# Editing a minibinder against a DUF6314 family protein

The target was a DUF6314 family protein from Gammaproteobacteria.

Target sequence: MPRAAPSQINESAIIELRARLTDIRQLNFTAKPGPYSRTGWAGRGEARVQVSDDDDGLRFHESGEFTPAATGIAVAFRNVYRWVLHADHISLWHERFGRDAAVWLFDLVPTTPREMVAAKSHRCGDDRYDARLRVADEGFDLRWAIAGPRKDETLMYKYRP

Starting binder: MTPLEKYKEEIREAIKEFKEEAKRKGIEVDTTGLEDYVDNVNPNDPFSNLDLKSFLKRFLKLQ

Modelled complex:
Amino acid sequence: MPRAAPSQINESAIIELRARLTDIRQLNFTAKPGPYSRTGWAGRGEARVQVSDDDDGLRFHESGEFTPAATGIAVAFRNVYRWVLHADHISLWHERFGRDAAVWLFDLVPTTPREMVAAKSHRCGDDRYDARLRVADEGFDLRWAIAGPRKDETLMYKYRP
Amino acid sequence: MTPLEKYKEEIREAIKEFKEEAKRKGIEVDTTGLEDYVDNVNPNDPFSNLDLKSFLKRFLKLQ
């Protein structure tokens, strides 16, 4: 019953994640190219996360640095994700270039009381972006999988207080 | 100017300044990859988020 999880599983996963989202303050991540990557950037990143609780969702304002393994020279980055919590799923939006340029990515749907997956991959041209979320004791993990003609990337995002 | 257009213009200007400074220092640089990145920035890509201006400044400082 993984796709049609009972309403109790859906409610538990959403409740567990909601309890953690507003407490997030930091992000650490790794980026690992797979065997078919032609553009892969292996490396590590870290960011501060400012959470704002707005009328239209919770926004993660991320500001930090990515350090490619090849160069060892950090590059700053900034991103904005908006989390919209519903009774049985969570919609994720990308807002790096402002609210007026918001891009819906996918809906995360529960598969266990502590895990969620993207119901449908996000498409950007010929590239697909999939995600899996796992609630942790303090915070949560978000694993990105990116596949395309030149891309084969895995990013493990670890969000923590 | 949209926030995306502003982001691209700031990086293009940073690349130009980087090339001029590298020339003054006698350093050969190839910025084709950076120029390709800027030309292909897409708001639908959830990872189009790098601040290349600060990276290029740091790189030149280390030289």

Every structure and binding outcome here was predicted by computer, and none was measured.

## The helices

We began with L34Y, in the binder's second helix, where leucine made no lasting contact with the target. This mutant was predicted to bind more tightly than the starting binder, and it became the working design. Tyr34 made no lasting contact either, so the interface offered no direct explanation.

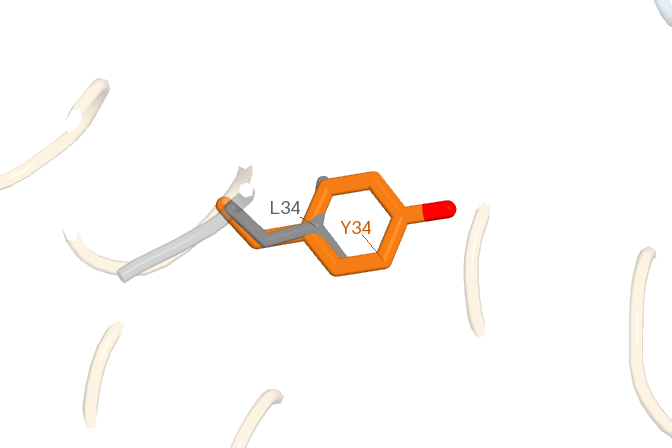
L34Y, with no target residue near enough to draw; close-ups show old side chains in gray, new ones in orange and target residues in blue. In every panel, a dashed line is a polar contact in that particular model; the description keeps to bonds found in a majority of the models.

Next came R58K, in the third helix. The arginine formed a salt bridge with target Glu65, lay against Ile73 and hydrogen-bonded to the backbone of Ala74. After the edit, predicted affinity was about level with the working design, so we kept arginine. Lysine held only the Ala74 bond, suggesting that the salt bridge was dispensable.

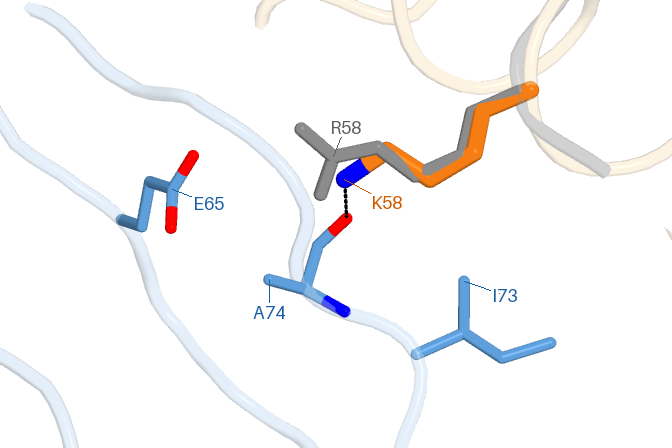
R58K with target Glu65, Ile73 and Ala74.

L4G/S48N changed a first-helix leucine and a loop serine that both rested on target Phe97. The mutant was predicted to bind far less avidly and was dropped. It had no reliable placement on the target. Glycine removes a hydrophobic side chain and can loosen a helix, but either edit could have been responsible.

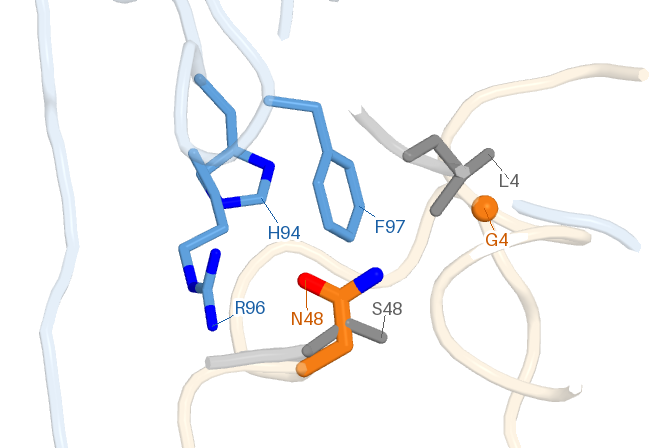
L4G/S48N with target His94, Arg96 and Phe97.

## The central loop and its flanks

In G33D/N44A/F59Y, binder Gly33 had no regular target partner, and Phe59 only grazed target Ile73. Asn44, in the loop, lay against target Val103 and Cys124 and made a backbone hydrogen bond to His122. Modeling suggested that the binder gained affinity, and all three edits entered the working design.

The binder shifted on the target. Ala44 now met Tyr129, and Tyr59 settled on Ile73. Binder Asp33, Tyr34 and Tyr37 gathered around target Trp41, while Asp36 paired with target Arg38. Covering that large aromatic ring plausibly helped, although no single edit could take the credit.

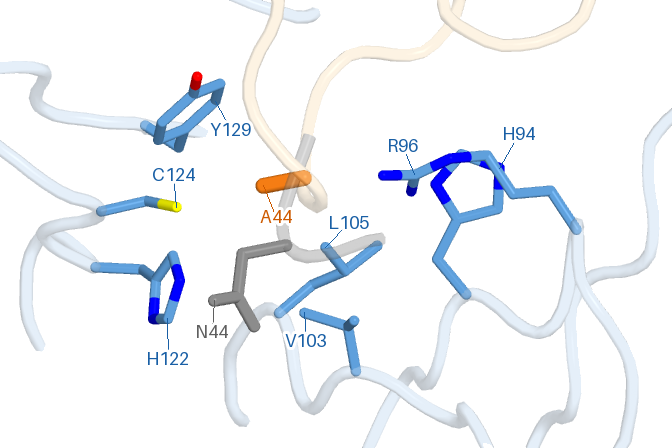
N44A with target His94, Val103, His122, Cys124 and Tyr129.

N40R/A44Y replaced that alanine on target Tyr129, along with Asn40, which touched target Thr39 and Arg150 and made a backbone hydrogen bond to Lys151. The pair was predicted to bind more loosely, and we left it behind. Arg40 kept only Thr39. Tyr44 reached Val103, Leu105, His122 and Cys124 as well as Tyr129, but binder Asn42 lost its hydrogen bonds to target Cys124 and Asp127. The bulky ring may have displaced its neighbors, though Arg40 could also have hurt.

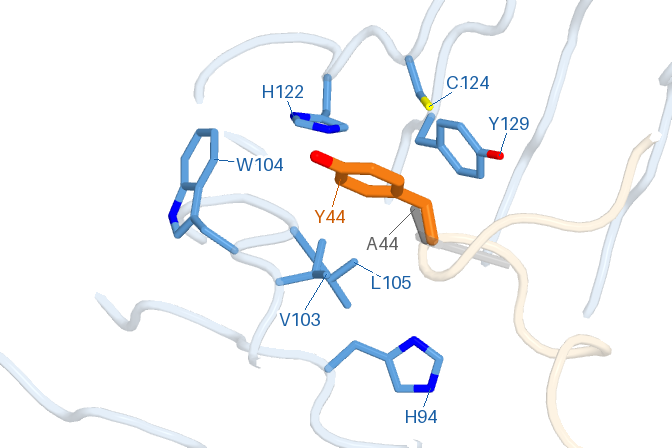
A44Y with target Val103, Leu105, His122, Cys124 and Tyr129.

D51I altered a loop aspartate that lay against target Ala76 and paired with it backbone to backbone. After this edit, the binder was expected to show a large loss of affinity, so aspartate stayed. No trustworthy complex emerged. Aspartate just ahead of a helix often stabilizes its first turn, a job isoleucine could not have done.

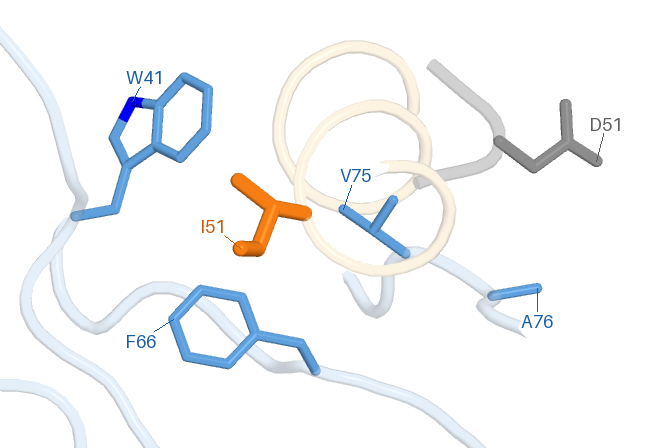
D51I laid onto the earlier design's pose, with target Trp41, Phe66, Val75 and Ala76.

Then came D45E/P46G/R58K. Binder Asp45 hydrogen-bonded to target Tyr129 and paired with Lys151, close to the like-charged Asp127. Pro46 sat against target Ile146 and Leu155, with a backbone bond to Asn79, and Arg58 bonded to Ala74. This mutant was predicted to bind much less avidly and was discarded.

Glu45 kept the salt bridge but lost the Tyr129 bond and approached another acid, Glu153. Gly46 kept only its backbone bond, and Lys58 rested on Ile73. Since R58K alone had been neutral, the loop edits were the likelier cause, perhaps through lost packing and rigidity.

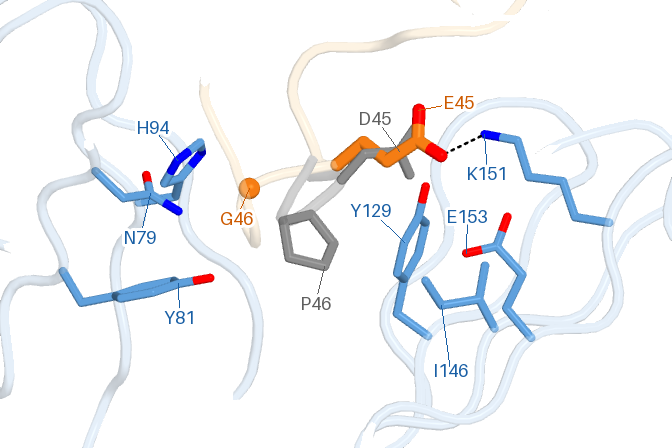
D45E/P46G with target Asn79, Tyr129, Ile146, Lys151 and Glu153.

P3L/L52R changed Pro3, which lay on target Phe97, and Leu52, a third-helix residue that just brushed target Val75. Modeling suggested a steep loss of affinity, and neither edit was kept. The binder could not be placed with confidence, leaving no contacts to tell the two edits apart.

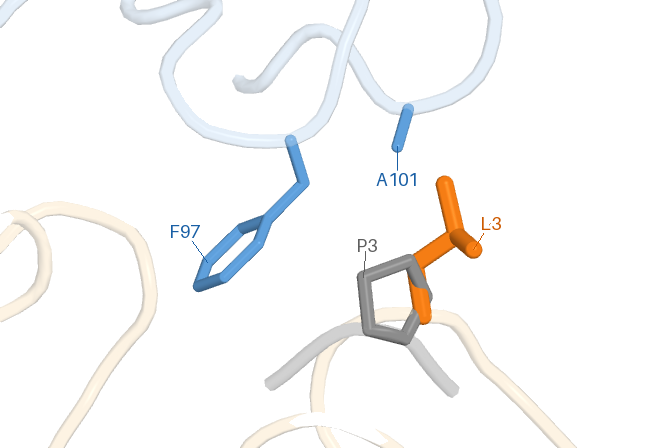
P3L with target Phe97 and Ala101.

A44L returned to the alanine on target Tyr129, this time alone. The binder was predicted to hold the target more loosely, so alanine remained. Leucine reached the same target residues as tyrosine had, and again binder Asn42 lost its bond to Cys124 and Asp45 its packing on Tyr129. Both larger side chains apparently bought contacts at their neighbors' expense.

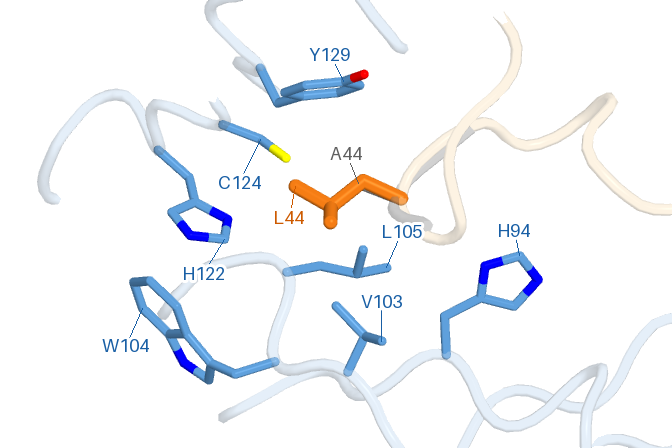
A44L with target Val103, Leu105, His122, Cys124 and Tyr129.

L52K edited only the leucine that brushed target Val75. Afterward, predicted affinity fell far below that of the working design, which stood unchanged. As with Arg52, there was no dependable bound structure. So light a contact hardly explained this; leucine may have supported the binder's own fold, or a positive charge may have been unwelcome here.

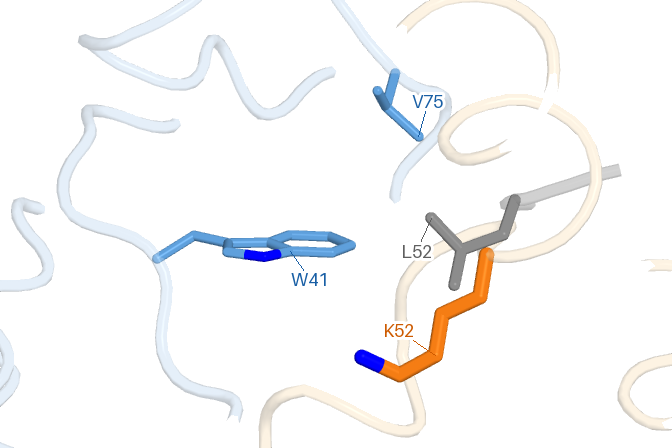
L52K with target Trp41 and Val75.

P43E/R58K replaced the loop proline on target Val103 and the arginine bonded to Ala74. This mutant was expected to bind more avidly, and it became the working design. Glu43 kept Val103 and added a backbone hydrogen bond to His94, while Lys58 lay on Ile73. Binder Pro46 gained backbone bonds to target Tyr81 and Tyr157, though it left Leu155. Removing Pro43 may have let the loop settle better. The earlier neutral R58K pointed that way, but P43E was never tried alone.

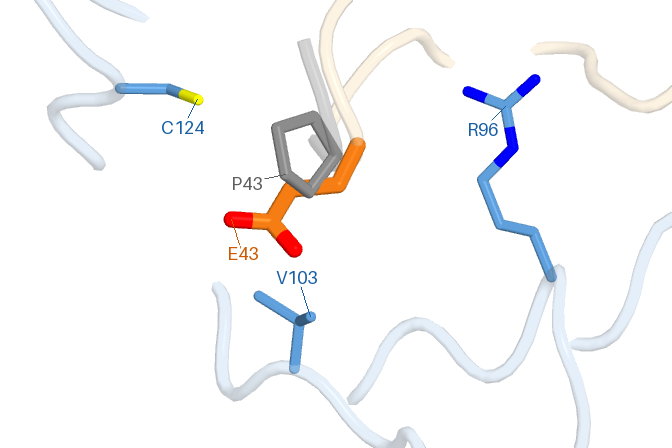
P43E with target Arg96, Val103 and Cys124.

## Around the aromatic patches and the target's strands

L56F changed a third-helix leucine with no persistent target contact. Modeling suggested that the binder gained affinity, and we carried the edit forward. Phe56 also stayed off the target, and binder Leu50 actually lost contact with target Val75 and Phe77. Better packing within the binder was possible, but the interface contacts did not account for the gain.

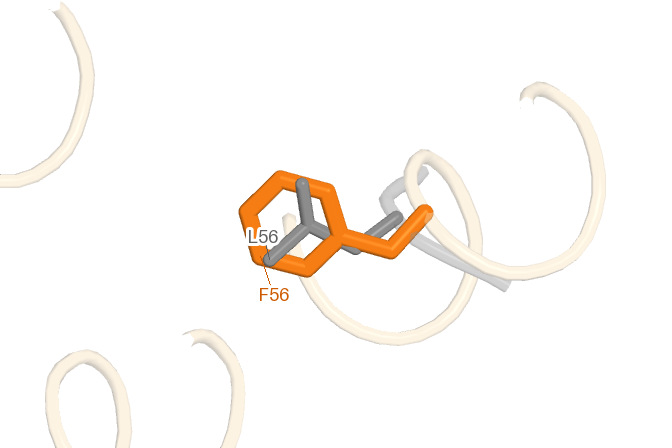
L56F, with no target residue near enough to draw.

Y7A trimmed a first-helix tyrosine that lay against target Phe97. The binder was predicted to bind far more loosely, so tyrosine stayed. Alanine still touched Phe97, but binder Asn42 lost its backbone bond to target Arg96, and Pro46 lost those to Tyr81 and Tyr157. A methyl group probably could not replace the ring's broad surface or its support for the loop.

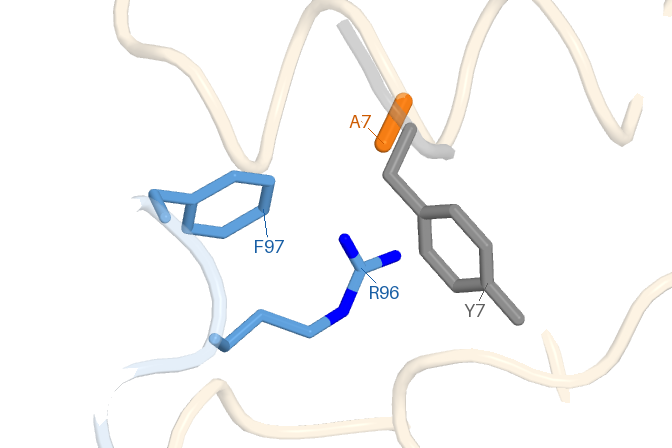
Y7A with target Arg96 and Phe97.

P46K replaced the proline nestled against target Trp144, Ile146 and Tyr157, whose backbone bonded to Asn79, Tyr81 and Tyr157. After the edit, the binder showed a large computed loss of affinity, and we kept proline. Lysine reached Phe29, Trp144, Leu155 and Tyr157, but binder Phe47 lost target Phe77 and Ser48 lost its backbone pairing with Arg78. Like glycine, lysine probably lacked the rigidity this loop needed, and it also brought charge into a largely hydrophobic pocket.

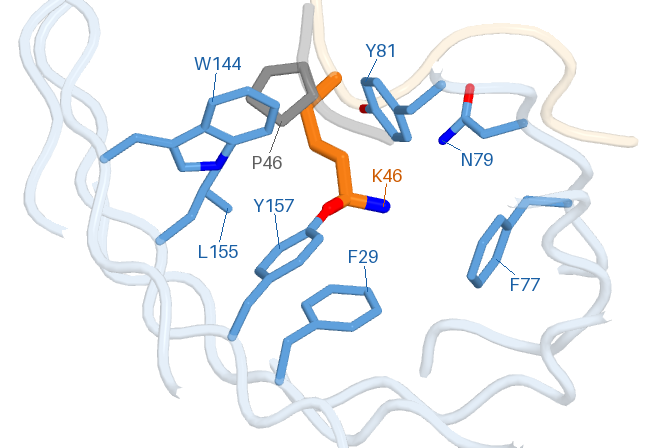
P46K with target Phe29, Asn79, Trp144, Leu155 and Tyr157.

P3W/N40T/D51V changed Pro3 on target Phe97, Asn40 beside Thr39 and Lys151, and Asp51, the backbone partner of Ala76. The mutant was predicted to bind far less avidly and was set aside. The binder moved: Trp3 spread over target Phe97, Ala101 and Val103, and Thr40 met Arg150 while keeping the Lys151 bond. Val51 left Ala76 for Gly40 and Trp41. The earlier D51I result made valine a suspect, without clearing the other edits.

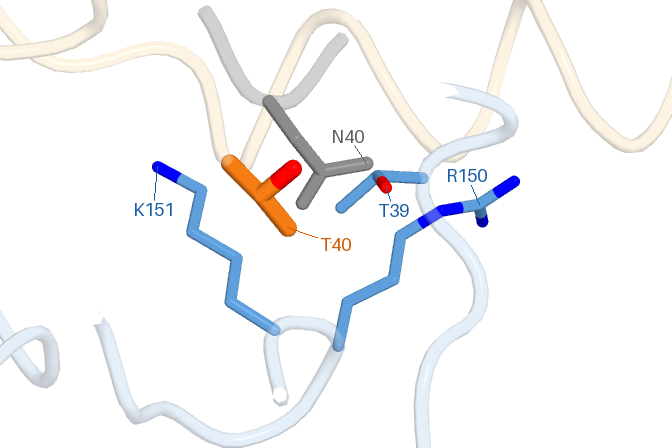
N40T with target Thr39, Arg150 and Lys151.

D51S put a small polar residue at that same backbone pairing with target Ala76. Modeling suggested a large loss of affinity, so aspartate remained. Serine preserved the pairing, yet binder Pro46 lost its bonds to target Tyr81 and Tyr157, and Phe47 lost Phe77. The backbone bond was evidently not enough. Aspartate's charge or particular shape may have organized the loop in a way serine, valine and isoleucine could not.

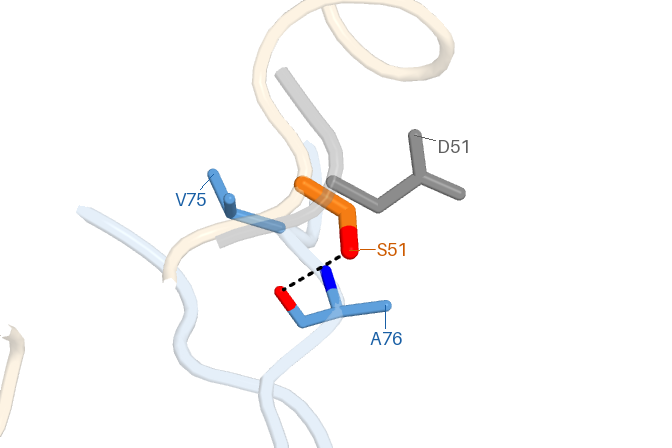
D51S with target Val75 and Ala76.

L50A shortened the loop leucine resting on target Trp41. This binder was predicted to bind much more loosely and was not kept. Alanine merely skimmed Val75, Ala76 and Phe77. Binder Phe47 lost target Leu155 and its bond to Tyr157, and Ser48 lost its pairing with Arg78. Leucine's bulk seemed to brace the loop as well as cover the tryptophan.

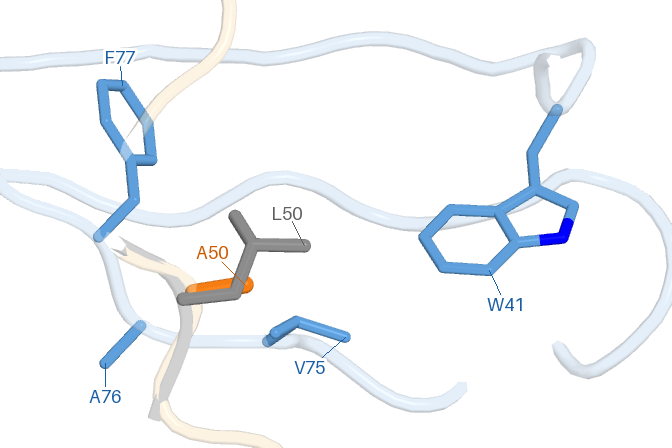
L50A with target Trp41, Val75, Ala76 and Phe77.

In Y34R/D36A/F55L, Tyr34 lay on target Trp41, Asp36 only skirted Arg38 and Thr39, and Phe55 covered Ile73 and Val75. After these edits, predicted affinity dropped sharply, and the working design stood. The replacements kept those partners, and Leu55 even added Trp41, but binder Pro46 lost target Ile146 and its bonds to Tyr81 and Tyr157. Giving up two aromatic rings may have unsettled the loop, though the edits could not be separated.

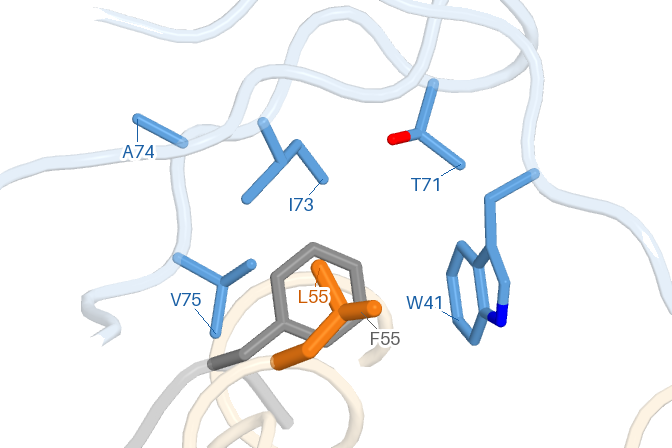
F55L with target Trp41, Ile73 and Val75.

E43D shortened the glutamate that touched target Val103 and made a backbone bond to His94. The mutant was expected to bind about as well as the working design, so we retained glutamate. Aspartate kept both interactions, suggesting that the acid's length mattered little.

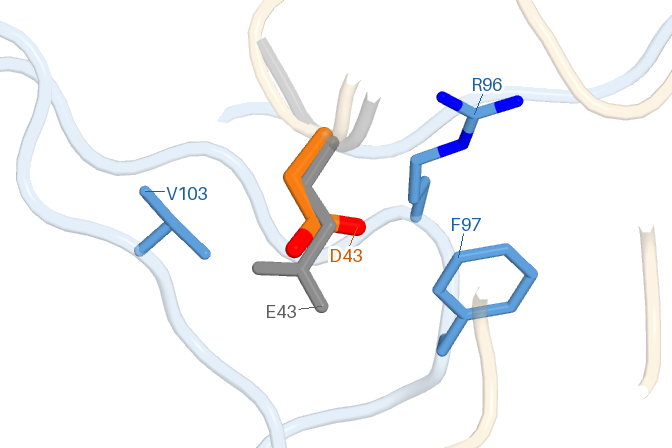
E43D with target Arg96, Phe97 and Val103.

## What this target wants

The best design carried G33D/L34Y/P43E/N44A/L56F/R58K/F59Y. It had a confidently modeled interface and was predicted to bind far more tightly than the starting binder.

Final binder: MTPLEKYKEEIREAIKEFKEEAKRKGIEVDTTDYEDYVDNVNEADPFSNLDLKSFFKKYLKLQ

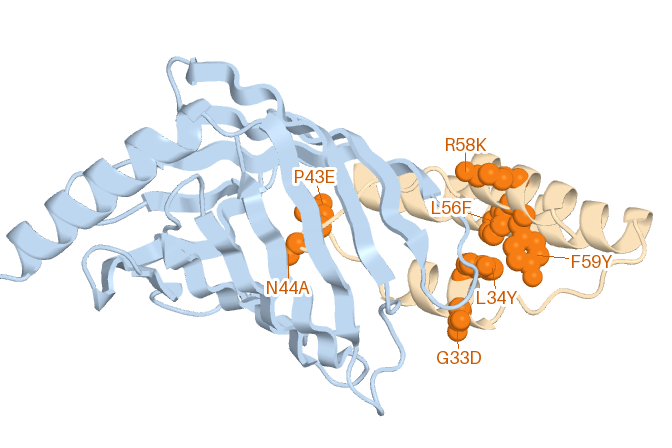
The final complex, with the target in pale blue, the binder in pale orange and side chains that differ from the start as orange spheres.

The predictions favored a well-shaped central loop. Binder Pro46 sat among target Trp144, Ile146 and Tyr157, and Phe47, never edited, met Phe29, Phe66, Phe77 and Leu155. Binder Ser48, Asn49 and Asp51 paired their backbones with target Arg78 and Ala76, while Asp45 engaged Tyr129 and Lys151. The preferred choices were either acid at 43, small alanine at 44, rigid proline at 46, bulky leucine at 50 and aspartate at 51.

Around the loop, the predictions favored hydrophobic and aromatic cover: binder Tyr7 with Pro3 and Leu4 on target Phe97, Tyr34 and Tyr37 on Trp41, and Phe55 and Tyr59 on Ile73. Position 58 accepted arginine or lysine. Leu52 and Phe56 were favored despite little or no target contact.

The predictions argued against bulk at 44, positive charge at 52, shrinking Tyr7 or Leu50, and replacing Pro46 or Asp51. Extra contacts at one position were a poor trade when the rest of the loop lost its fit.